# Substitutions in a minibinder against an oxidoreductase dimerisation domain

The site on this target, a pyridine nucleotide-disulphide oxidoreductase dimerisation domain-containing protein from a Gemmatimonadota bacterium, mixes aromatic and aliphatic side chains with charged ones. A binder has to cover the nonpolar surface without stranding the neighbouring charges away from water or a partner.

Target sequence: MSDRFPVYGLFIDPALGRVGMTEKEAVAKGLNVLTATRRMSQIGRAKEMGETLGFAKLLVDADADTDLILGAAILGPGGDEIVNMLAAFMYSGLPCRRYPKSVLVHPTISELMPWILDSLKPVESSVG

Starting minibinder, 94 residues: HHHNYNSDELEHMIFIMELLLDDVQNDLELDDHMFAAMERMLDSFEDEVDASQARRRGQVRRHFRRLRRRFRRIRRQNRRRRRRYYRRHGHHHH

All structures and outcomes here are computed, not measured, and come from assessing the predicted interface.

At the start, binder helix 1 lies along target Tyr8, Leu10, Arg18 and Thr22. The following loop crosses target Thr37 and Lys57, and helix 2 reaches target Phe55, Leu53 and Ile12. Each trial modifies the current lead, initially this design.

## Trial 1: Asp27→Ala and Met38→His

Logged Asp27→Ala with Met38→His. Predicted affinity for the target: greatly worsened.

In the lead, binder loop residue Asp27 hydrogen-bonds to target Thr37 and forms a salt bridge with target Lys57, while Met38 in helix 2 rests on target Phe55. Alanine cannot make those polar bonds, and histidine is more polar than methionine. Either could matter, but the variant cannot be placed reliably on the target.

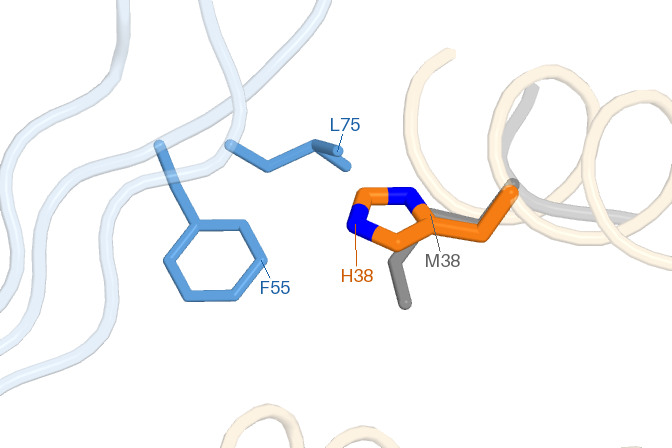
Binder Met38→His near target Phe55 and Leu75, with the old side chain gray, the new one orange and target residues blue. Here and below, any dashes link polar atoms that lie close in one sampled model; some don't hold up in repeat predictions, and the text doesn't count them.

## Trial 2: Asp22→Arg and Met38→Gly

There is reason to expect that Asp22→Arg with Met38→Gly makes binding much weaker.

Binder Asp22, in helix 1, lies against target Thr22 and Lys24, so arginine may meet a like charge. Glycine removes the side chain touching target Phe55 and tends to destabilise helices. No dependable binding geometry emerges to test either explanation.

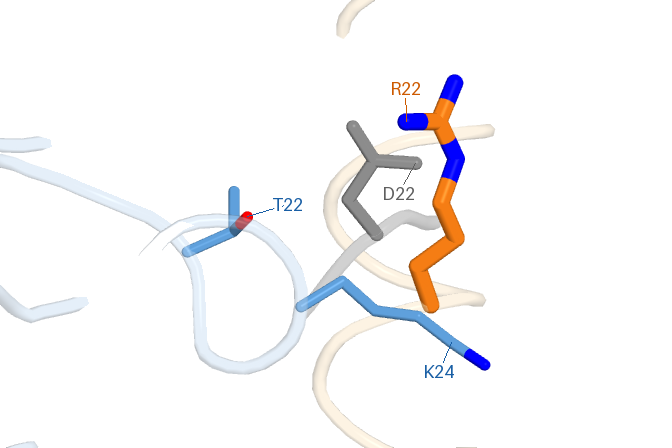
Binder Asp22→Arg beside target Thr22 and Lys24.

## Trial 3: Phe15→Gln and Phe45→Ile

As far as predicted binding goes, Phe15→Gln with Phe45→Ile is roughly neutral.

In helix 1, Gln15 only grazes target Tyr8, where phenylalanine packs properly. In helix 2, Ile45 preserves contact with target Ile12, and binder Ile16 also gains target Leu16. Neither ring seems indispensable here, and the lead is unchanged.

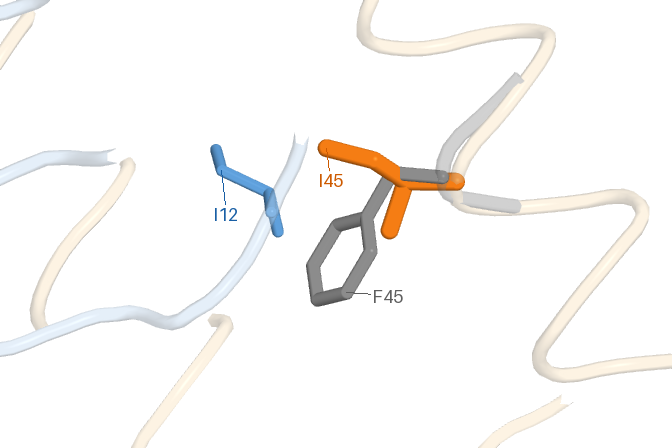
Binder Phe45→Ile beside target Ile12.

## Trial 4: Gln25→Glu and Glu29→Asp

Here Gln25→Glu with Glu29→Asp is examined. Modelled binding is essentially unaffected.

Binder position 25 hardly reaches target Lys24 in either form. In the loop, Asp29 keeps the contact with target Thr37 and the backbone hydrogen bond to target Arg39, while its salt bridge moves from that arginine to target Lys121. The exchange of partners may be an even one. Neither substitution is kept.

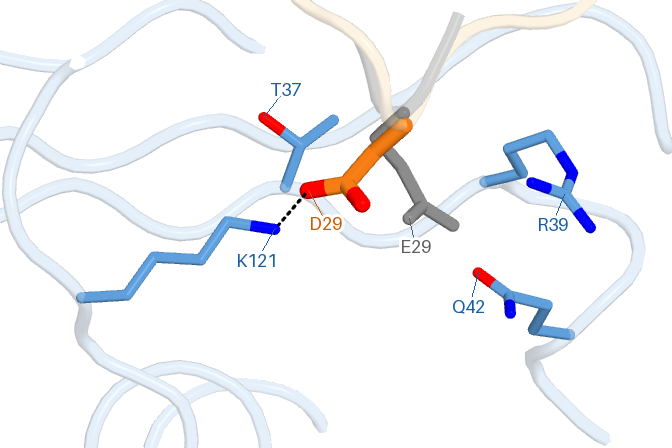
Binder Glu29→Asp among target Thr37, Arg39 and Lys121.

## Trial 5: Asp22→Leu and Met41→Arg

The Asp22→Leu, Met41→Arg mutant is predicted to bind far less avidly than the current lead.

Binder Met41, in helix 2, sits among target Ile12, Pro14 and Leu75, nonpolar surroundings that probably suit arginine poorly. Leucine also removes an acid near target Lys24. The variant's placement is too uncertain to apportion the loss.

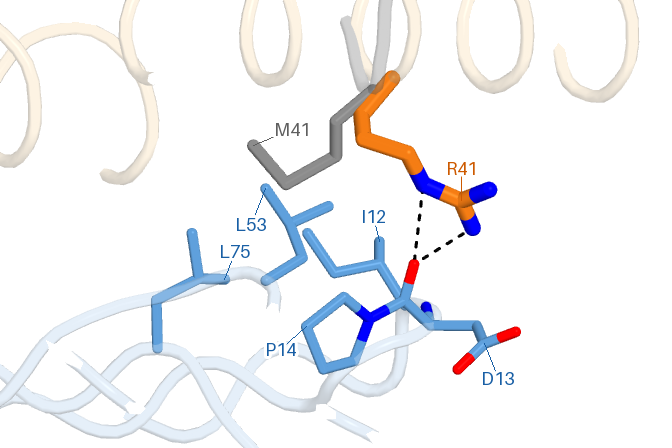
Binder Met41→Arg near target Ile12, Pro14 and Leu75.

## Trial 6: Asp27→Ser and Glu29→Tyr

Logged Asp27→Ser with Glu29→Tyr. Computed affinity for the target: worsened.

Binder Ser27 makes no consistent contact, and Tyr29 retains only the backbone hydrogen bond to target Arg39. The loop thus gives up its salt bridges to target Lys57 and Arg39, and helix 1 loses some packing on target Thr22 and Lys24. An acidic loop seems the better match for this basic patch.

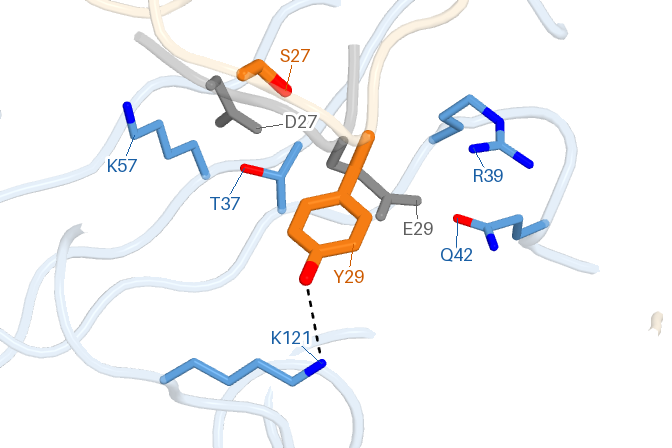
Binder Glu29→Tyr and Asp27→Ser near target Thr37, Arg39 and Lys57.

## Trial 7: Asp22→Pro and Asp27→Glu

There is reason to expect that Asp22→Pro with Asp27→Glu makes binding far weaker.

Proline lacks a backbone amide hydrogen and may distort helix 1 beside target Thr22. Glutamate keeps the loop's charge but may overshoot target Thr37 and Lys57. Without a trustworthy model of this complex, both remain guesses.

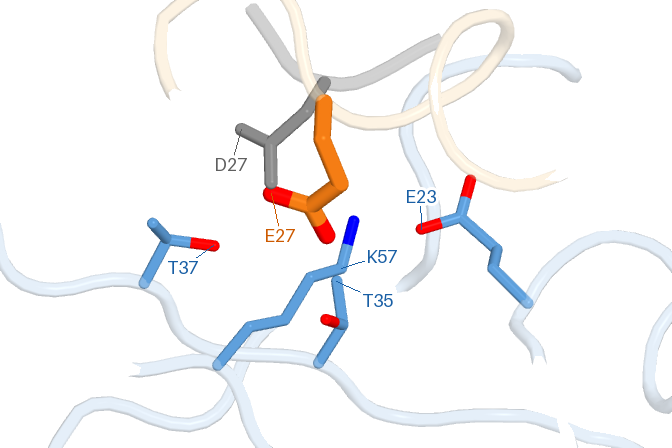
Binder Asp27→Glu, laid onto the earlier design's pose, near target Thr37 and Lys57.

## Trial 8: Asp27→Tyr and Tyr85→Gln

As far as predicted binding goes, Asp27→Tyr with Tyr85→Gln is strongly detrimental.

Binder Tyr27 still hydrogen-bonds to target Thr37 and adds packing on target Phe55, but the salt bridge to target Lys57 disappears. Binder Asp22, Asp23 and Glu29 lose contacts too. Position 85, in helix 3, has no stable contact either way, so the loop substitution is the likelier cause. Extra packing apparently does not replace a well-placed charge.

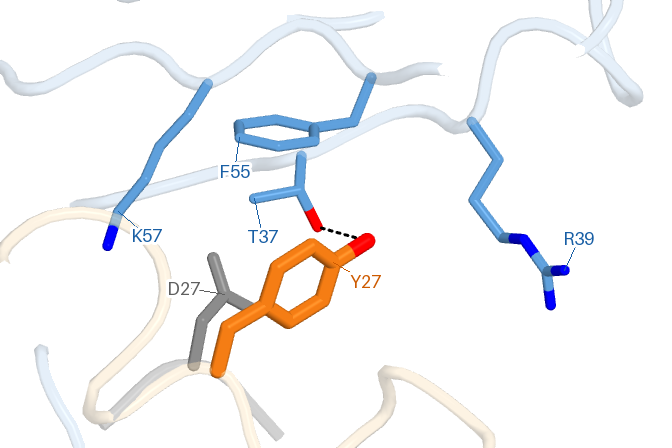
Binder Asp27→Tyr among target Thr37, Phe55 and Lys57.

## Trial 9: Phe45→Met and Arg88→Lys

Here Phe45→Met with Arg88→Lys is examined. Predicted binding is about the same.

Binder Met45 touches target Ile12, as phenylalanine and isoleucine do, suggesting that several nonpolar shapes serve. In helix 3, Lys88 loses only a glancing contact with target Val127. The starting design remains the lead.

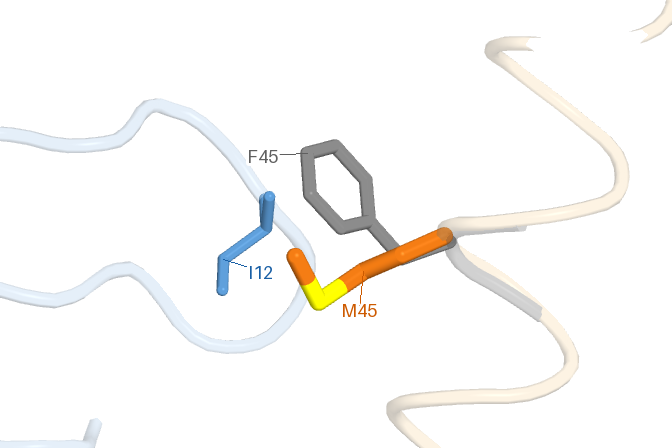
Binder Phe45→Met beside target Ile12.

## Trial 10: Asp23→Glu and Ala37→Glu

The Asp23→Glu, Ala37→Glu mutant is expected to bind less avidly than the current lead.

In helix 1, the longer binder Glu23 retains the salt bridge to target Arg18 but loses the hydrogen bond to the backbone of target Glu23. In helix 2, Glu37 brings a charge against nonpolar target Leu53. Either cost might outweigh a new salt bridge between binder Asp22 and target Lys24.

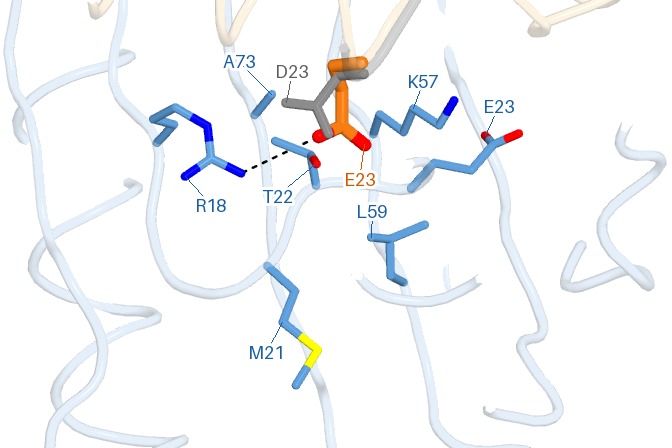
Binder Asp23→Glu among target Arg18, Thr22, Glu23 and Lys57.

## Trial 11: Ile16→Val and Asp22→Glu

Logged Ile16→Val with Asp22→Glu. Predicted affinity for the target: improved.

The smaller binder Val16 still covers target Tyr8 and Leu10. Binder Glu22 adds a hydrogen bond to target Thr22, and its backbone bonds to that of target Lys24. Salt bridges form from binder Glu29 to target Lys121 and from binder Asp31 to target Arg39, although binder Met17, Asp27 and Glu29 shed some contacts. The spread of changes suggests that the binder settles differently, and neither substitution can take sole credit. Both are carried forward.

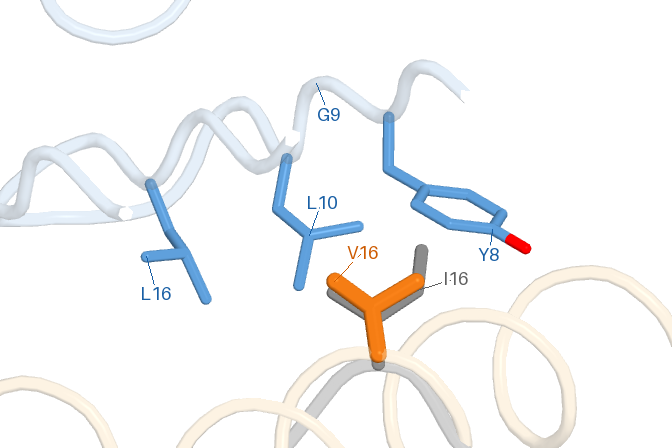
Binder Ile16→Val near target Tyr8, Leu10 and Leu16.

## Trial 12: Leu30→Met and Arg81→Leu

There is reason to expect that Leu30→Met with Arg81→Leu makes binding stronger.

Binder loop residue Leu30 touches target Phe55 in the starting design but has no steady contact in the current lead. Methionine, longer and unbranched, reaches the ring again. Binder Glu29 now bonds to the backbone of target Thr37 and pairs with target Arg38, which binder Met34 also contacts. Position 81 in helix 3 merely brushes the target's tail, making Met30 the more plausible contributor, though it is not tested alone. Both substitutions enter the lead.

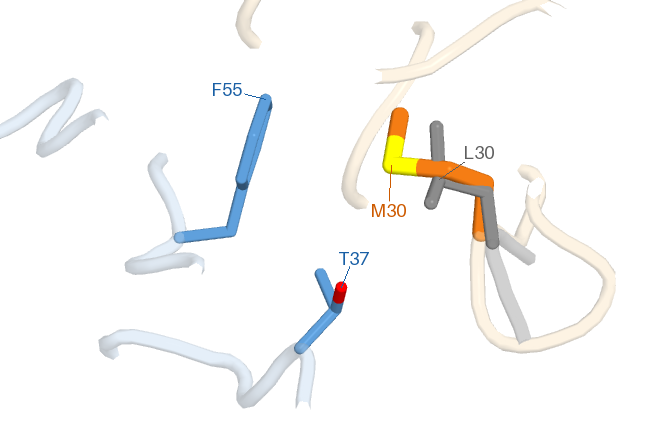
Binder Leu30→Met near target Thr37 and Phe55.

## Trial 13: Phe15→Glu and Val16→Met

As far as modelled binding goes, Phe15→Glu with Val16→Met is detrimental.

Binder Met16 maintains contact with target Tyr8 and Leu10, but binder Glu15 and Leu19 both come away from that tyrosine. Since glutamine at binder position 15 is tolerated in trial 3, the missing ring alone is an unlikely explanation. The new charge or the bulkier neighbour may disturb the patch.

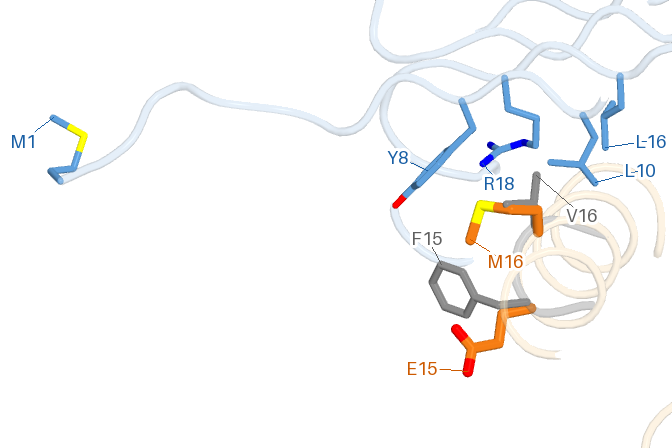
Binder Val16→Met and Phe15→Glu near target Tyr8 and Leu10.

## Trial 14: His12→Val and Leu20→Glu

Here His12→Val with Leu20→Glu is examined. Predicted binding is diminished.

In helix 1, Val12 fails to keep histidine's contact with target Tyr8. Binder Glu20 stays against target Phe55 and gains a salt bridge with target Arg18, but loses target Leu16. Stripping water from a carboxylate in a nonpolar setting may cost more than the ion pair returns.

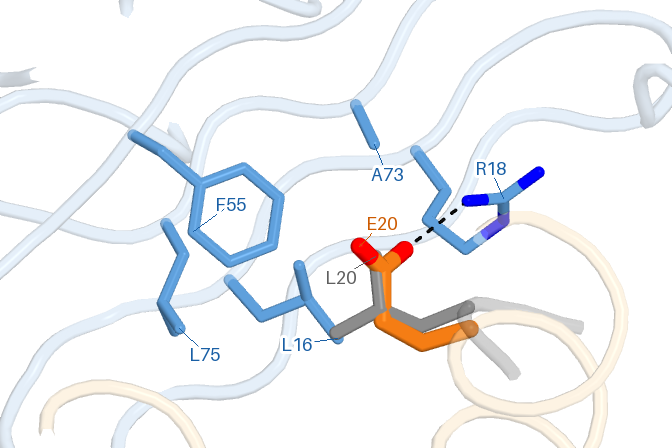
Binder Leu20→Glu among target Leu16, Arg18 and Phe55.

## Trial 15: Glu29→Arg and Arg40→Lys

The Glu29→Arg, Arg40→Lys mutant is predicted to bind much as the current lead does.

In helix 2, Lys40 reproduces arginine's packing and its salt bridge with target Asp13. Binder Arg29 gives up the bonds to target Thr37 and Arg38 and only skims the surface. The contacts do not explain why this costs so little, though exposed polar bonds are often worth little in water. The lead stands.

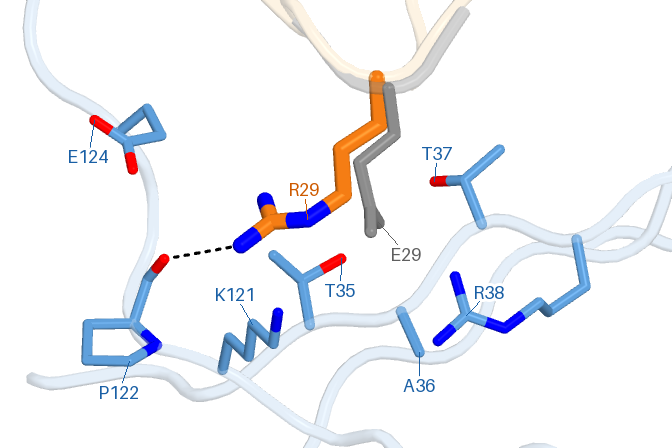
Binder Glu29→Arg near target Thr37, Arg38 and Lys121.

## Trial 16: Asp27→Phe and Ser44→Asp

Logged Asp27→Phe with Ser44→Asp. Expected affinity for the target: sharply worsened.

Phenylalanine cannot supply the loop's polar bonds to target Thr37 and Lys57. Binder Ser44, in helix 2, hydrogen-bonds to the backbone of target Asp13, so aspartate there would put acid beside acid. These inferences rest on the lead, as the variant finds no convincing pose.

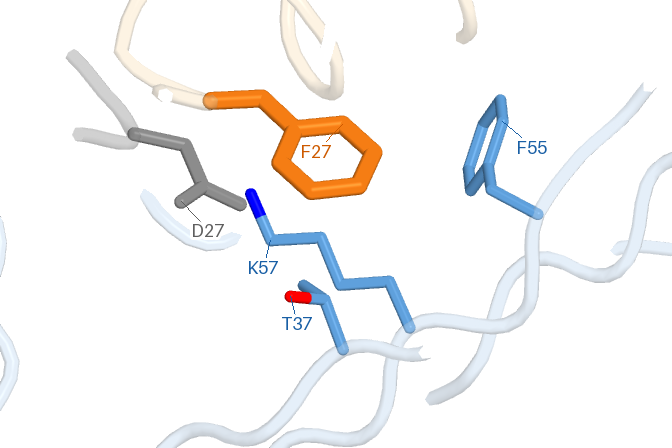
Binder Asp27→Phe near target Thr37, Phe55 and Lys57.

## Trial 17: Val16→Trp and Glu22→Thr

There is reason to expect that Val16→Trp with Glu22→Thr makes binding weaker.

Binder Trp16 keeps target Tyr8 but trades target Leu10 for Pro6 and Arg18. At binder position 22, threonine retains packing on target Lys24 without the hydrogen bonds. Binder Leu19 also loses target Tyr8 and Thr22, perhaps because the large indole props helix 1 away from the surface.

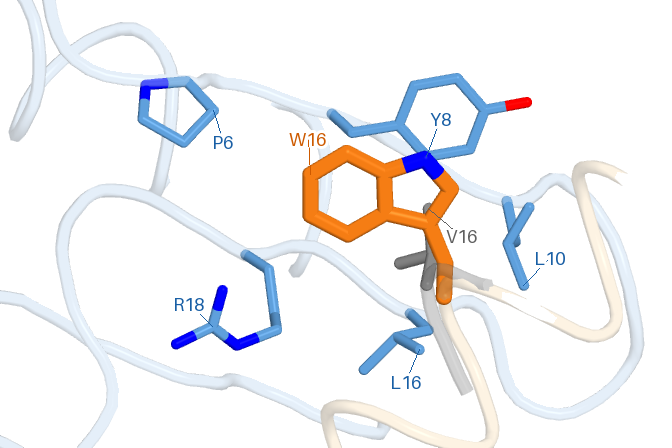
Binder Val16→Trp among target Pro6, Tyr8, Leu10 and Arg18.

## Trial 18: Leu20→Ile and Ala37→Val

As far as computed binding goes, Leu20→Ile with Ala37→Val is severely detrimental.

Binder Val37 adds contact with target Gly54 and Leu75, yet binder Ile20 and Val24 both lose target Phe55. The loop's hydrogen bonds to target Thr37 also vanish. Both new side chains branch next to the backbone, which may spoil a close fit even though they remain nonpolar.

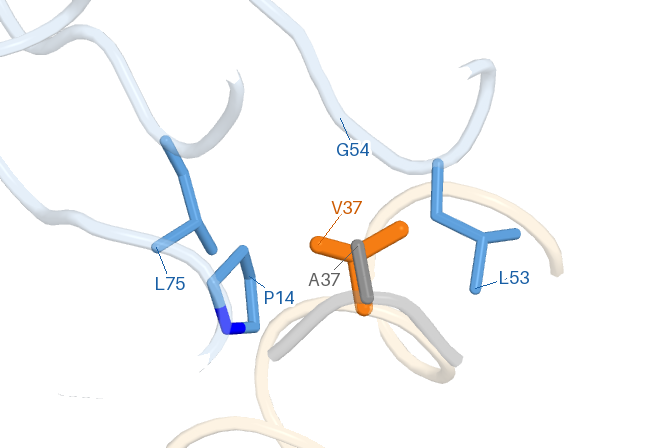
Binder Ala37→Val near target Leu53, Gly54 and Leu75.

## Trial 19: Leu19→Asn and Glu22→Asp

Here Leu19→Asn with Glu22→Asp is examined. Predicted binding is largely unaffected.

Binder Asn19 keeps target Arg18 and Thr22 but leaves target Tyr8. Binder Asp22 loses the hydrogen bond to target Thr22 while retaining the backbone bond to target Lys24. A new bond from binder His33 to the backbone of target Gly54 may compensate. The result cautions against crediting trial 11 to glutamate alone, and neither substitution is kept.

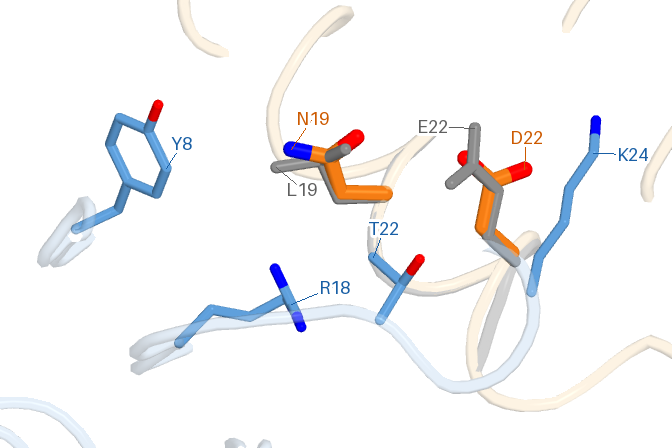
Binder Glu22→Asp and Leu19→Asn near target Tyr8, Arg18, Thr22 and Lys24.

## The final design: Ile16→Val, Asp22→Glu, Leu30→Met and Arg81→Leu

The best design comes from trial 12 and includes the substitutions of trial 11. It has a confidently modelled interface and is predicted to bind far better than the start.

Final sequence: HHHNYNSDELEHMIFVMELLLEDVQNDLEMDDHMFAAMERMLDSFEDEVDASQARRRGQVRRHFRRLRRRFRRIRRQNRRLRRRYYRRHGHHHH

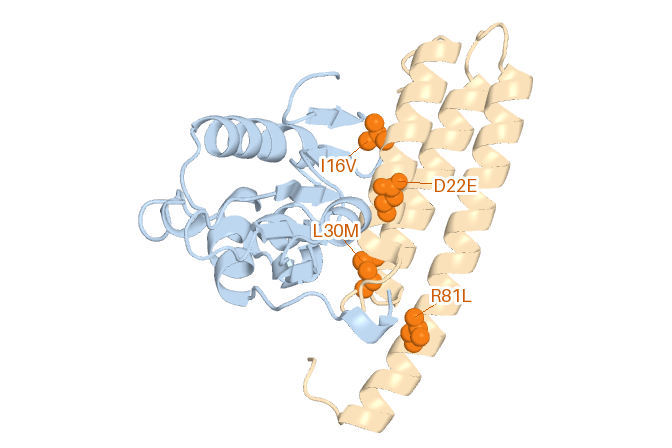
The final complex, with the target pale blue, the binder pale orange and side chains that differ from the start as orange spheres.

## What this target wants from a binder

Because the substitutions come in pairs, preferences at single positions are inferences. The predictions favor short acids at binder positions 23 and 27, the first facing target Arg18 and the second facing target Thr37 and Lys57. Every variant replacing either aspartate fares worse.

They also favor closely fitted nonpolar side chains: compact binder Val16 against target Tyr8 and Leu10, binder Leu20, Met30 and Met38 around target Phe55, small binder Ala37 at target Leu53, and binder Met41 by target Ile12 and Leu75. Either glutamate or aspartate can serve at binder position 22. There is more latitude at binder position 29, while position 40 accepts arginine or lysine and position 45 several nonpolar residues.

The predictions disfavor charges at nonpolar binder positions 20, 37 and 41, extra bulk at 16, and branching near the backbone at 20 and 37 together. They give little reward for a new contact that comes at the expense of the established packing or the aspartates' polar bonds.